User: The target is a helix-turn-helix protein from Pontibacter: MIFVIVSSCSVVKQREELLKALGIKIKEARIAKGLSHVQLASEADIAVSQVWRIETGKVNVTVVTLYAIADALDVSIYELLDSSRRGI
The starting design is an 88-residue minibinder: PVSEAEAIDELEEALEREFEDVEDLDDFLEEFDEFMNRFMRERGYRESYRIQRLFMEFQDLLFDLLEENPNIKEAIREAFIELRRRNQ

The predicted pose of the binder on its target:
């Protein structure tokens, strides 16, 4: 029981860390382009609360939505996903 | 046609009633988008570019405030104060 609980928490923690890192990259790119939450939501054709959830790592964004966000921000999707390879 | 002031009053009353008992931010975020869609649809506000822009501004104010202070009711109240101030 304790072993299974620890394994489940470890997988959940890894996923949460990845989603938060992605959200930070998206927020940084949005601010750099001077867009509000509503403006990014409009450009990516998603709800404003969804932009907020994505930027705070509260949702597992779909590939299609991530592509729309990257396109709206005029950045490579790979720049958004490179959360584990900072600075090299 | 409904004035901007009347639309703001209607949204404030409906939103405060809908979320009177909300305490959890995740619950709020899950319900907010559907509430806004239903509110706009039921009143025909999707047909008014002015009202749509007004409520897009409200959403930007609200989500900016929630980043600073996740007290939902306080953020809603302050978002309406600022919205009215900007649109006088």
Where do they meet?

Expert: The binder's second and third helices cover a mostly helical patch of the target, including K27, H37, V38, V48, S49, W52 and R53, plus loop residues S36 and A47. All structures and binding effects described here are computed, not measured.

User: What does the binder replacement E34R do? E34, in helix 2, has no steady target contact.

Expert: Predicted binding is about the same. R34 makes no steady contact either, and the starting design remains the running best.

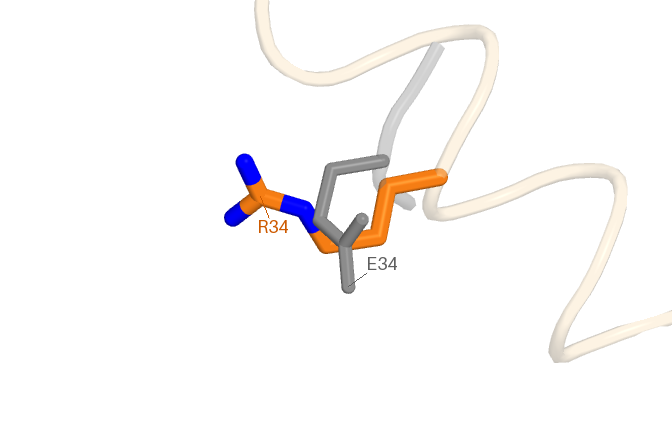
E34R, with no target residue near enough to draw; close-ups show old side chains in gray, new ones in orange and target residues in blue. Dashes in these pictures mark polar contacts in a single prediction; the text follows the consensus of the predictions, so the two can differ.

User: And E20G, in a loop that sits clear of the target?

Expert: Predicted binding is stronger, making this mutant the running best. G20 is also out of contact, so the interface offers no explanation, though glycine may suit the loop's shape.

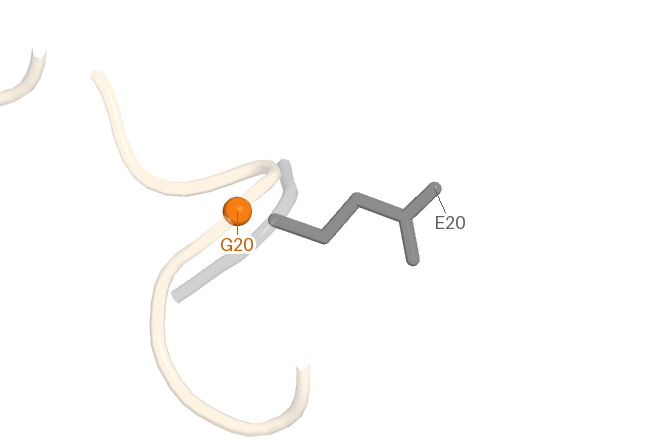
E20G, with no target residue nearby.

User: N71 is another loop residue without a lasting contact. What about N71D?

Expert: Predicted affinity is lower, so N71 stays. D71 forms no lasting contact, leaving the cause unclear.

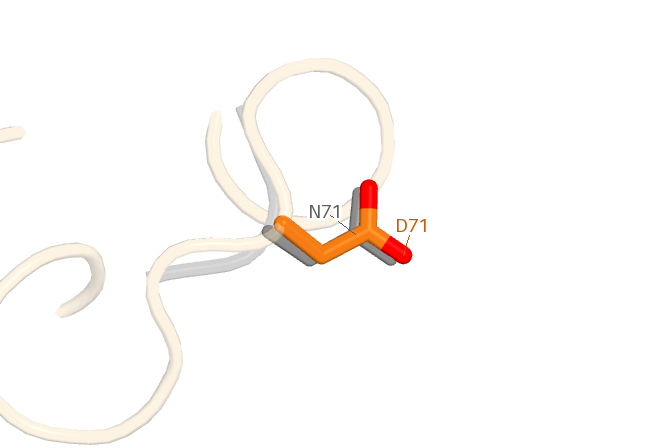
N71D, with no target residue in range.

User: D60, in helix 3, hydrogen-bonds to target S36 and the backbone of V38, and rests against V38. What does D60E do?

Expert: It is predicted to weaken binding and is dropped. The mutant cannot be placed reliably on the target. The extra methylene may push the carboxylate past its partners.

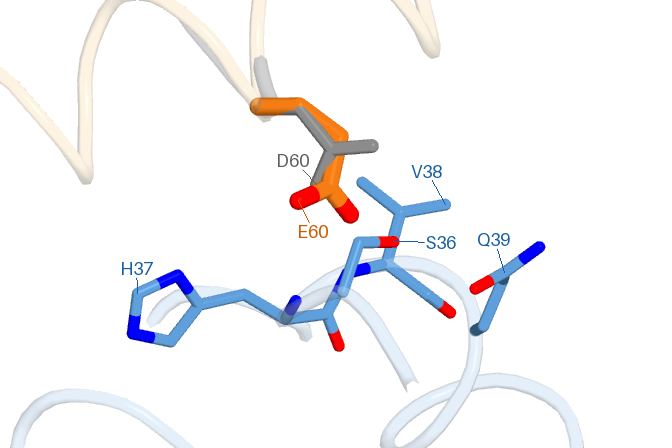
D60E overlaid on the earlier design's pose, with target S36, H37, V38 and Q39.

User: What about D33N with L66E? D33 touches target A47 and hydrogen-bonds to S49, while L66, in helix 3, lies against target W52.

Expert: The pair brings a large predicted loss and is discarded. Its binding position is uncertain. A charge against tryptophan's ring could be costly, but the two effects cannot be separated.

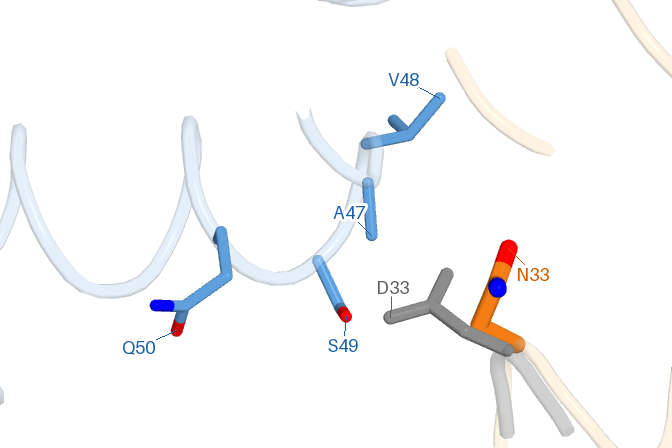
D33N beside target A47, V48, S49 and Q50.

User: E67, in helix 3, salt-bridges to target K27, hydrogen-bonds to H37 and touches W52, with the like-charged E55 nearby. How does E67A fare?

Expert: Predicted binding is much weaker, so E67 stays. No dependable arrangement emerges, suggesting that this version of the binder relies on the glutamate's polar contacts.

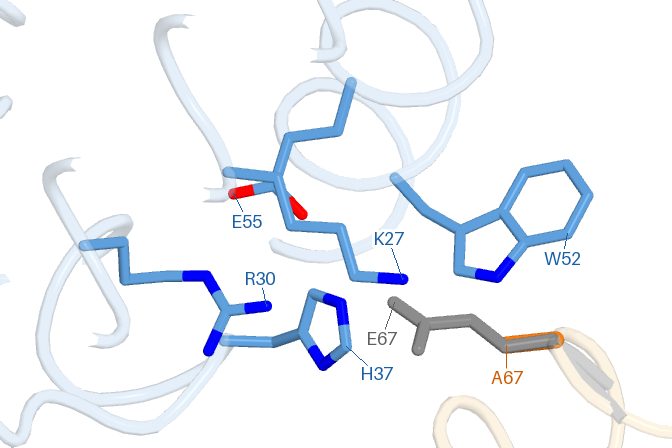
E67A superimposed on the earlier design's pose, with target K27, R30, H37, W52 and E55.

User: What if L66W puts a tryptophan where leucine meets target W52?

Expert: Predicted affinity falls, and leucine is retained. The mutant's placement is unreliable; a second bulky ring may not fit there.

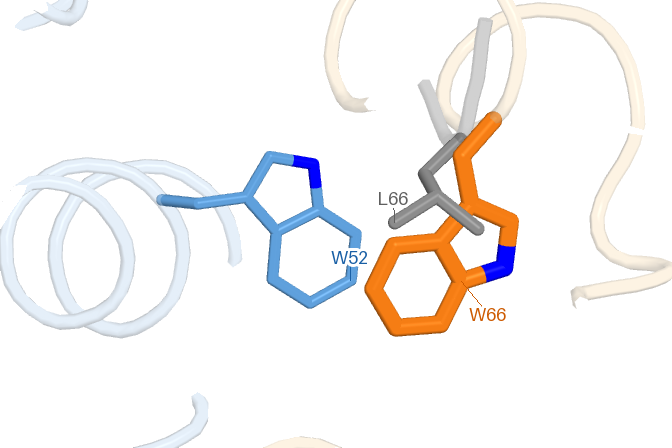
L66W next to target W52.

User: F63, in helix 3, nestles among target H37, V48, S49 and W52, and its backbone hydrogen-bonds to W52. What happens with F63K?

Expert: It is predicted to weaken binding sharply and is not kept. The model finds no convincing fit, probably because a flexible, charged lysine poorly replaces an aromatic ring in this largely nonpolar pocket.

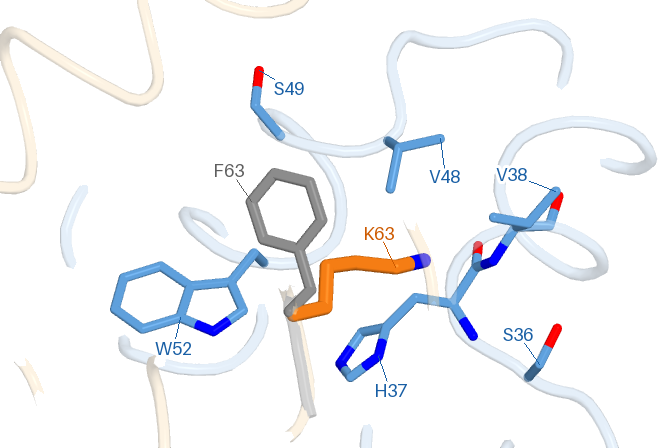
F63K laid onto the earlier design's pose, with target S36, H37, V38, V48, S49 and W52.

User: M56, in helix 3, leans on target V38. What about M56N?

Expert: That gives a predicted gain and a new running best. N56 still touches V38, so the contacts do not explain the difference, but a long hydrophobic side chain seems unnecessary here.

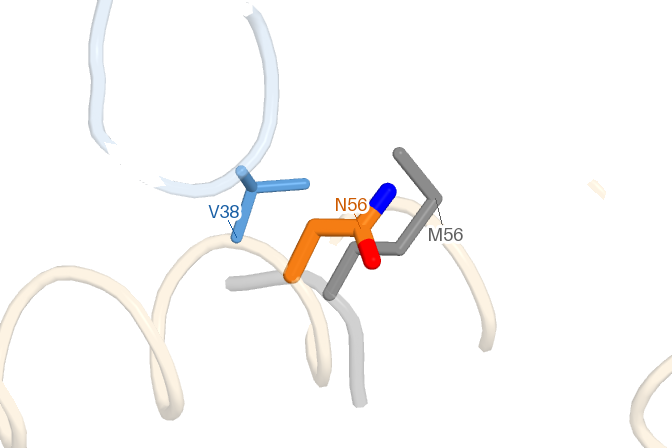
M56N beside target V38.

User: How about R17E with D33E? R17, in helix 1, has no steady target contact, and D33 meets target A47 and S49.

Expert: Predicted binding is weaker, and neither is adopted. E17 remains out of contact. E33 touches A47 and V48, trading the S49 hydrogen bond for one to V48's backbone, while binder D60 gains packing against S36. Either replacement could be responsible.

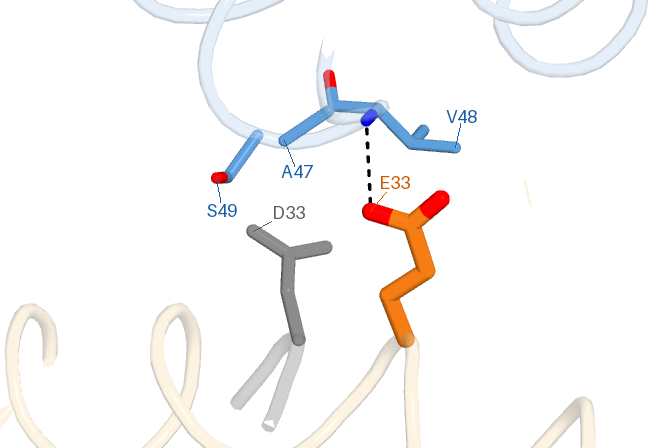
D33E with target A47, V48 and S49.

User: L29, in helix 2, sits against target W52 and R53. What does L29Q do?

Expert: Predicted affinity is far lower, so L29 stays. The complex has no trustworthy geometry. A polar amide probably cannot match leucine's hydrophobic cover of the tryptophan.

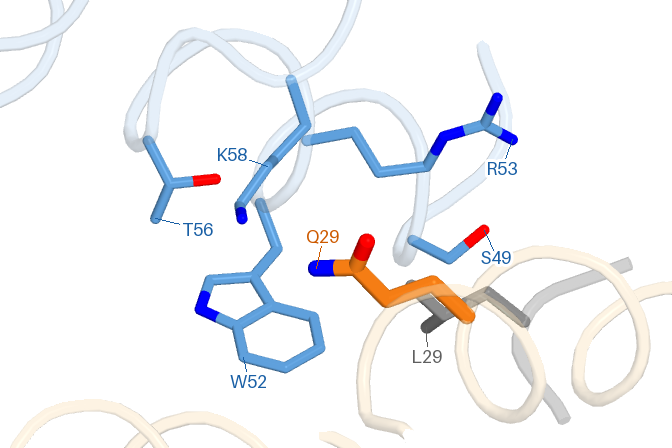
L29Q among target S49, W52, R53, T56 and K58.

User: And D33E alone, replacing the aspartate that touches target A47 and bonds to S49?

Expert: The result is a predicted loss, leaving the running best unchanged. E33 keeps the A47 contact, and binder E67 now touches target T56. Losing the S49 hydrogen bond without a substitute may be the cost.

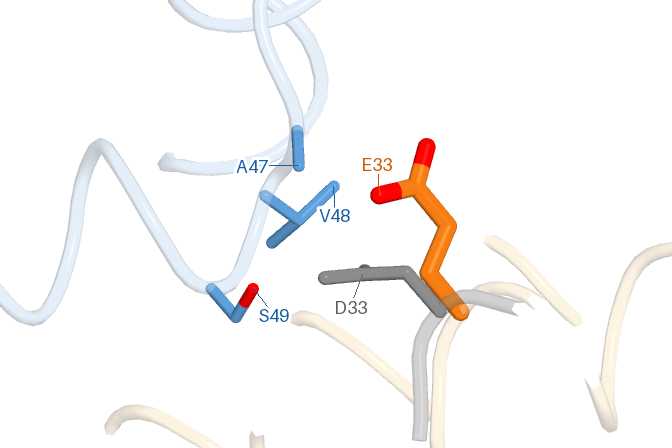
D33E alone, near target A47, V48 and S49.

User: D64, in helix 3, hydrogen-bonds to target H37, and L66 contacts W52. What about D64L with L66W?

Expert: Predicted binding is much weaker, with no reliable placement, and both are discarded. L66W alone had a smaller predicted cost in an earlier background, so removing D64's hydrogen bond may add to it.

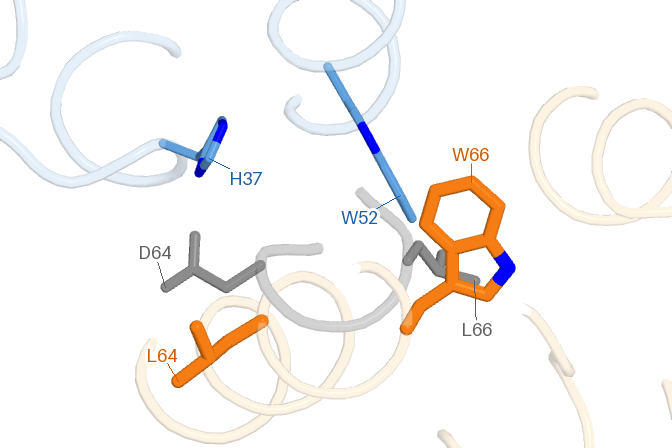
L66W and D64L with target H37 and W52.

User: How does L66V change that same contact with target W52?

Expert: It is predicted to weaken binding, so L66 remains. Valine still reaches W52 but probably covers less of it, and it favors helices less than leucine does.

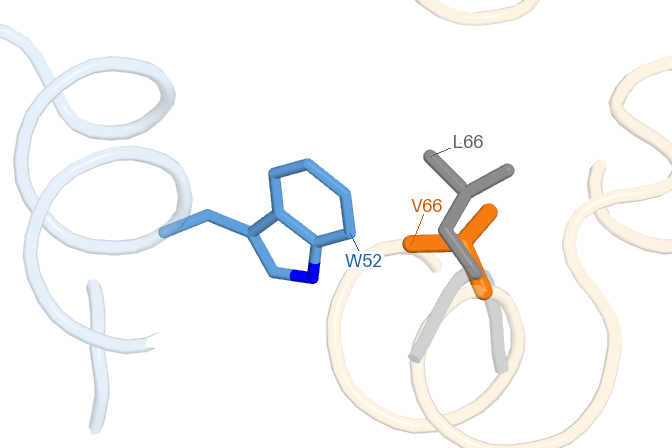
L66V against target W52.

User: What about N56L with E67D? N56 touches target V38, and E67 salt-bridges to K27.

Expert: Predicted affinity is essentially unchanged, and the running best stands. L56 touches V38. D67 keeps the salt bridge and hydrogen-bonds to W52, but lies near the target's negative E55. Both replacements may be neutral, or they may cancel.

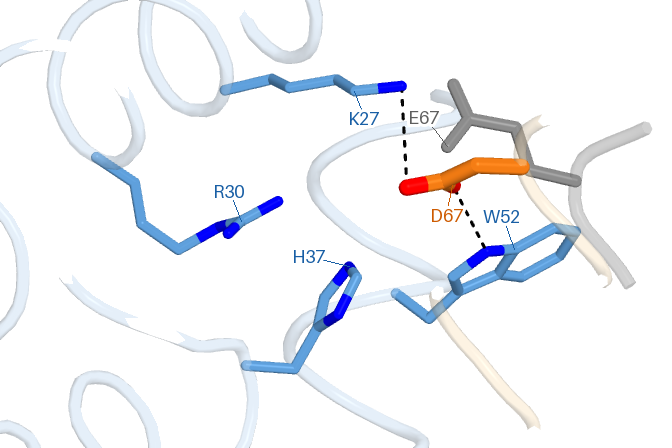
E67D with target K27, R30, H37 and W52.

User: What happens when D33E and E67A are combined? D33 contacts target A47 and S49, and E67 pairs with K27.

Expert: Predicted binding is stronger, and this mutant becomes the running best. E33 touches A47 and V48 and hydrogen-bonds to V48's backbone, while A67 rests on W52. Binder D26 gains a salt bridge to target R53, and binder Q59 meets V38. D60 loses its hydrogen bonds and V38 contact, packing against S36 instead.

Each replacement alone was a predicted loss, although E67A was tested before M56N. Together they may let the binder settle into a different register of contacts.

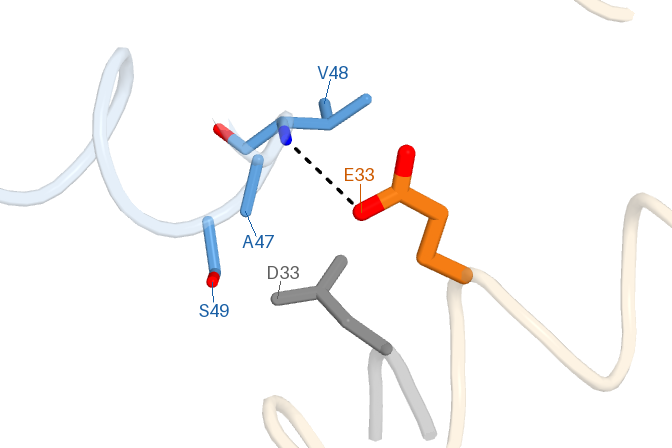
D33E from the paired mutant, with target A47, V48 and S49.

User: And Q59T with N69D? Q59, in helix 3, touches target V38, while loop residue N69 has no steady contact.

Expert: Predicted affinity is higher, so both join the running best. T59 keeps the V38 contact, D69 makes none, and binder L29 stops touching S49. Threonine's methyl group may suit the valine, but neither replacement can be credited alone.

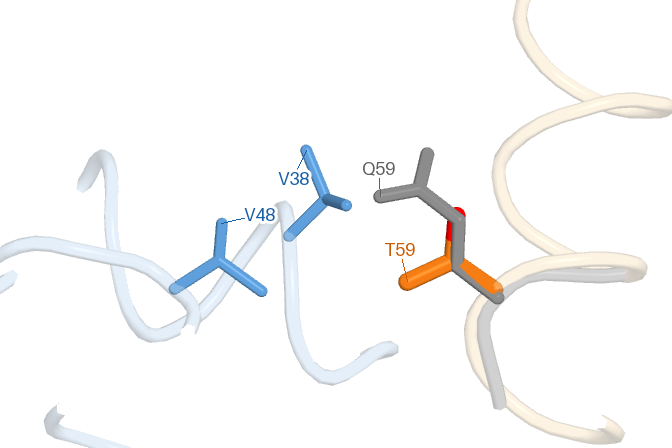
Q59T near target V38 and V48.

User: D26, in helix 2, salt-bridges to target R53. What does D26N do?

Expert: Predicted binding barely changes, and D26 is retained. N26 hydrogen-bonds to R53, and binder L29 regains its S49 contact. A neutral polar partner apparently suffices here.

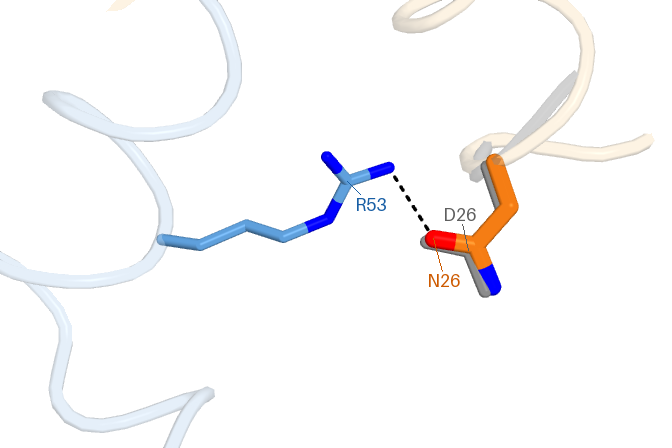
D26N beside target R53.

User: Which design is best overall?

Expert: The one carrying E20G, D33E, M56N, Q59T, E67A and N69D. Its predicted binding is far stronger than the starting design's, and its interface is modelled with confidence: PVSEAEAIDELEEALEREFGDVEDLDDFLEEFEEFMNRFMRERGYRESYRIQRLFNEFTDLLFDLLAEDPNIKEAIREAFIELRRRNQ

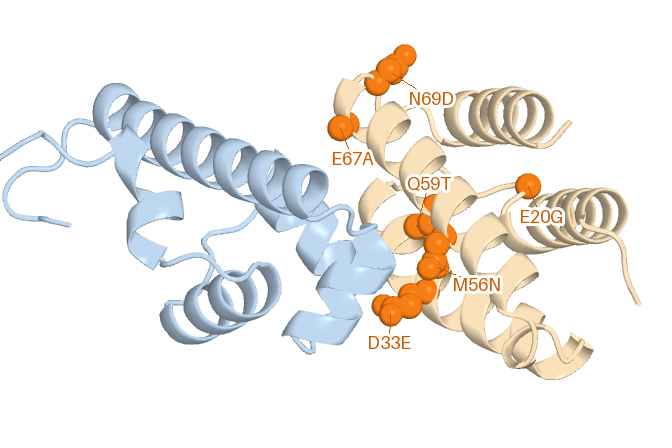
The final complex, with the target pale blue, the binder pale orange and side chains that differ from the start as orange spheres.

User: What does this target want from a binder?

Expert: The predictions favor a hydrophobic cluster around target W52, made of binder L25, L29, F63 and L66, with F63 also reaching H37 and V48. They disfavor glutamine at 29, lysine at 63, and either tryptophan or valine at 66.

Polar contacts surround that cluster. Binder D26 and E30 pair with target R53, though asparagine also serves at 26. Binder D64 pairs with target K27, and D60 hydrogen-bonds to H37; lengthening D60 was a predicted loss. Beside target V38, the binder's compact N56 and T59 are enough.

Binder positions 33 and 67 are best treated together. The predictions favor E33, bonded to target V48's backbone, alongside a small A67, and disfavor making either replacement alone in the backgrounds tested.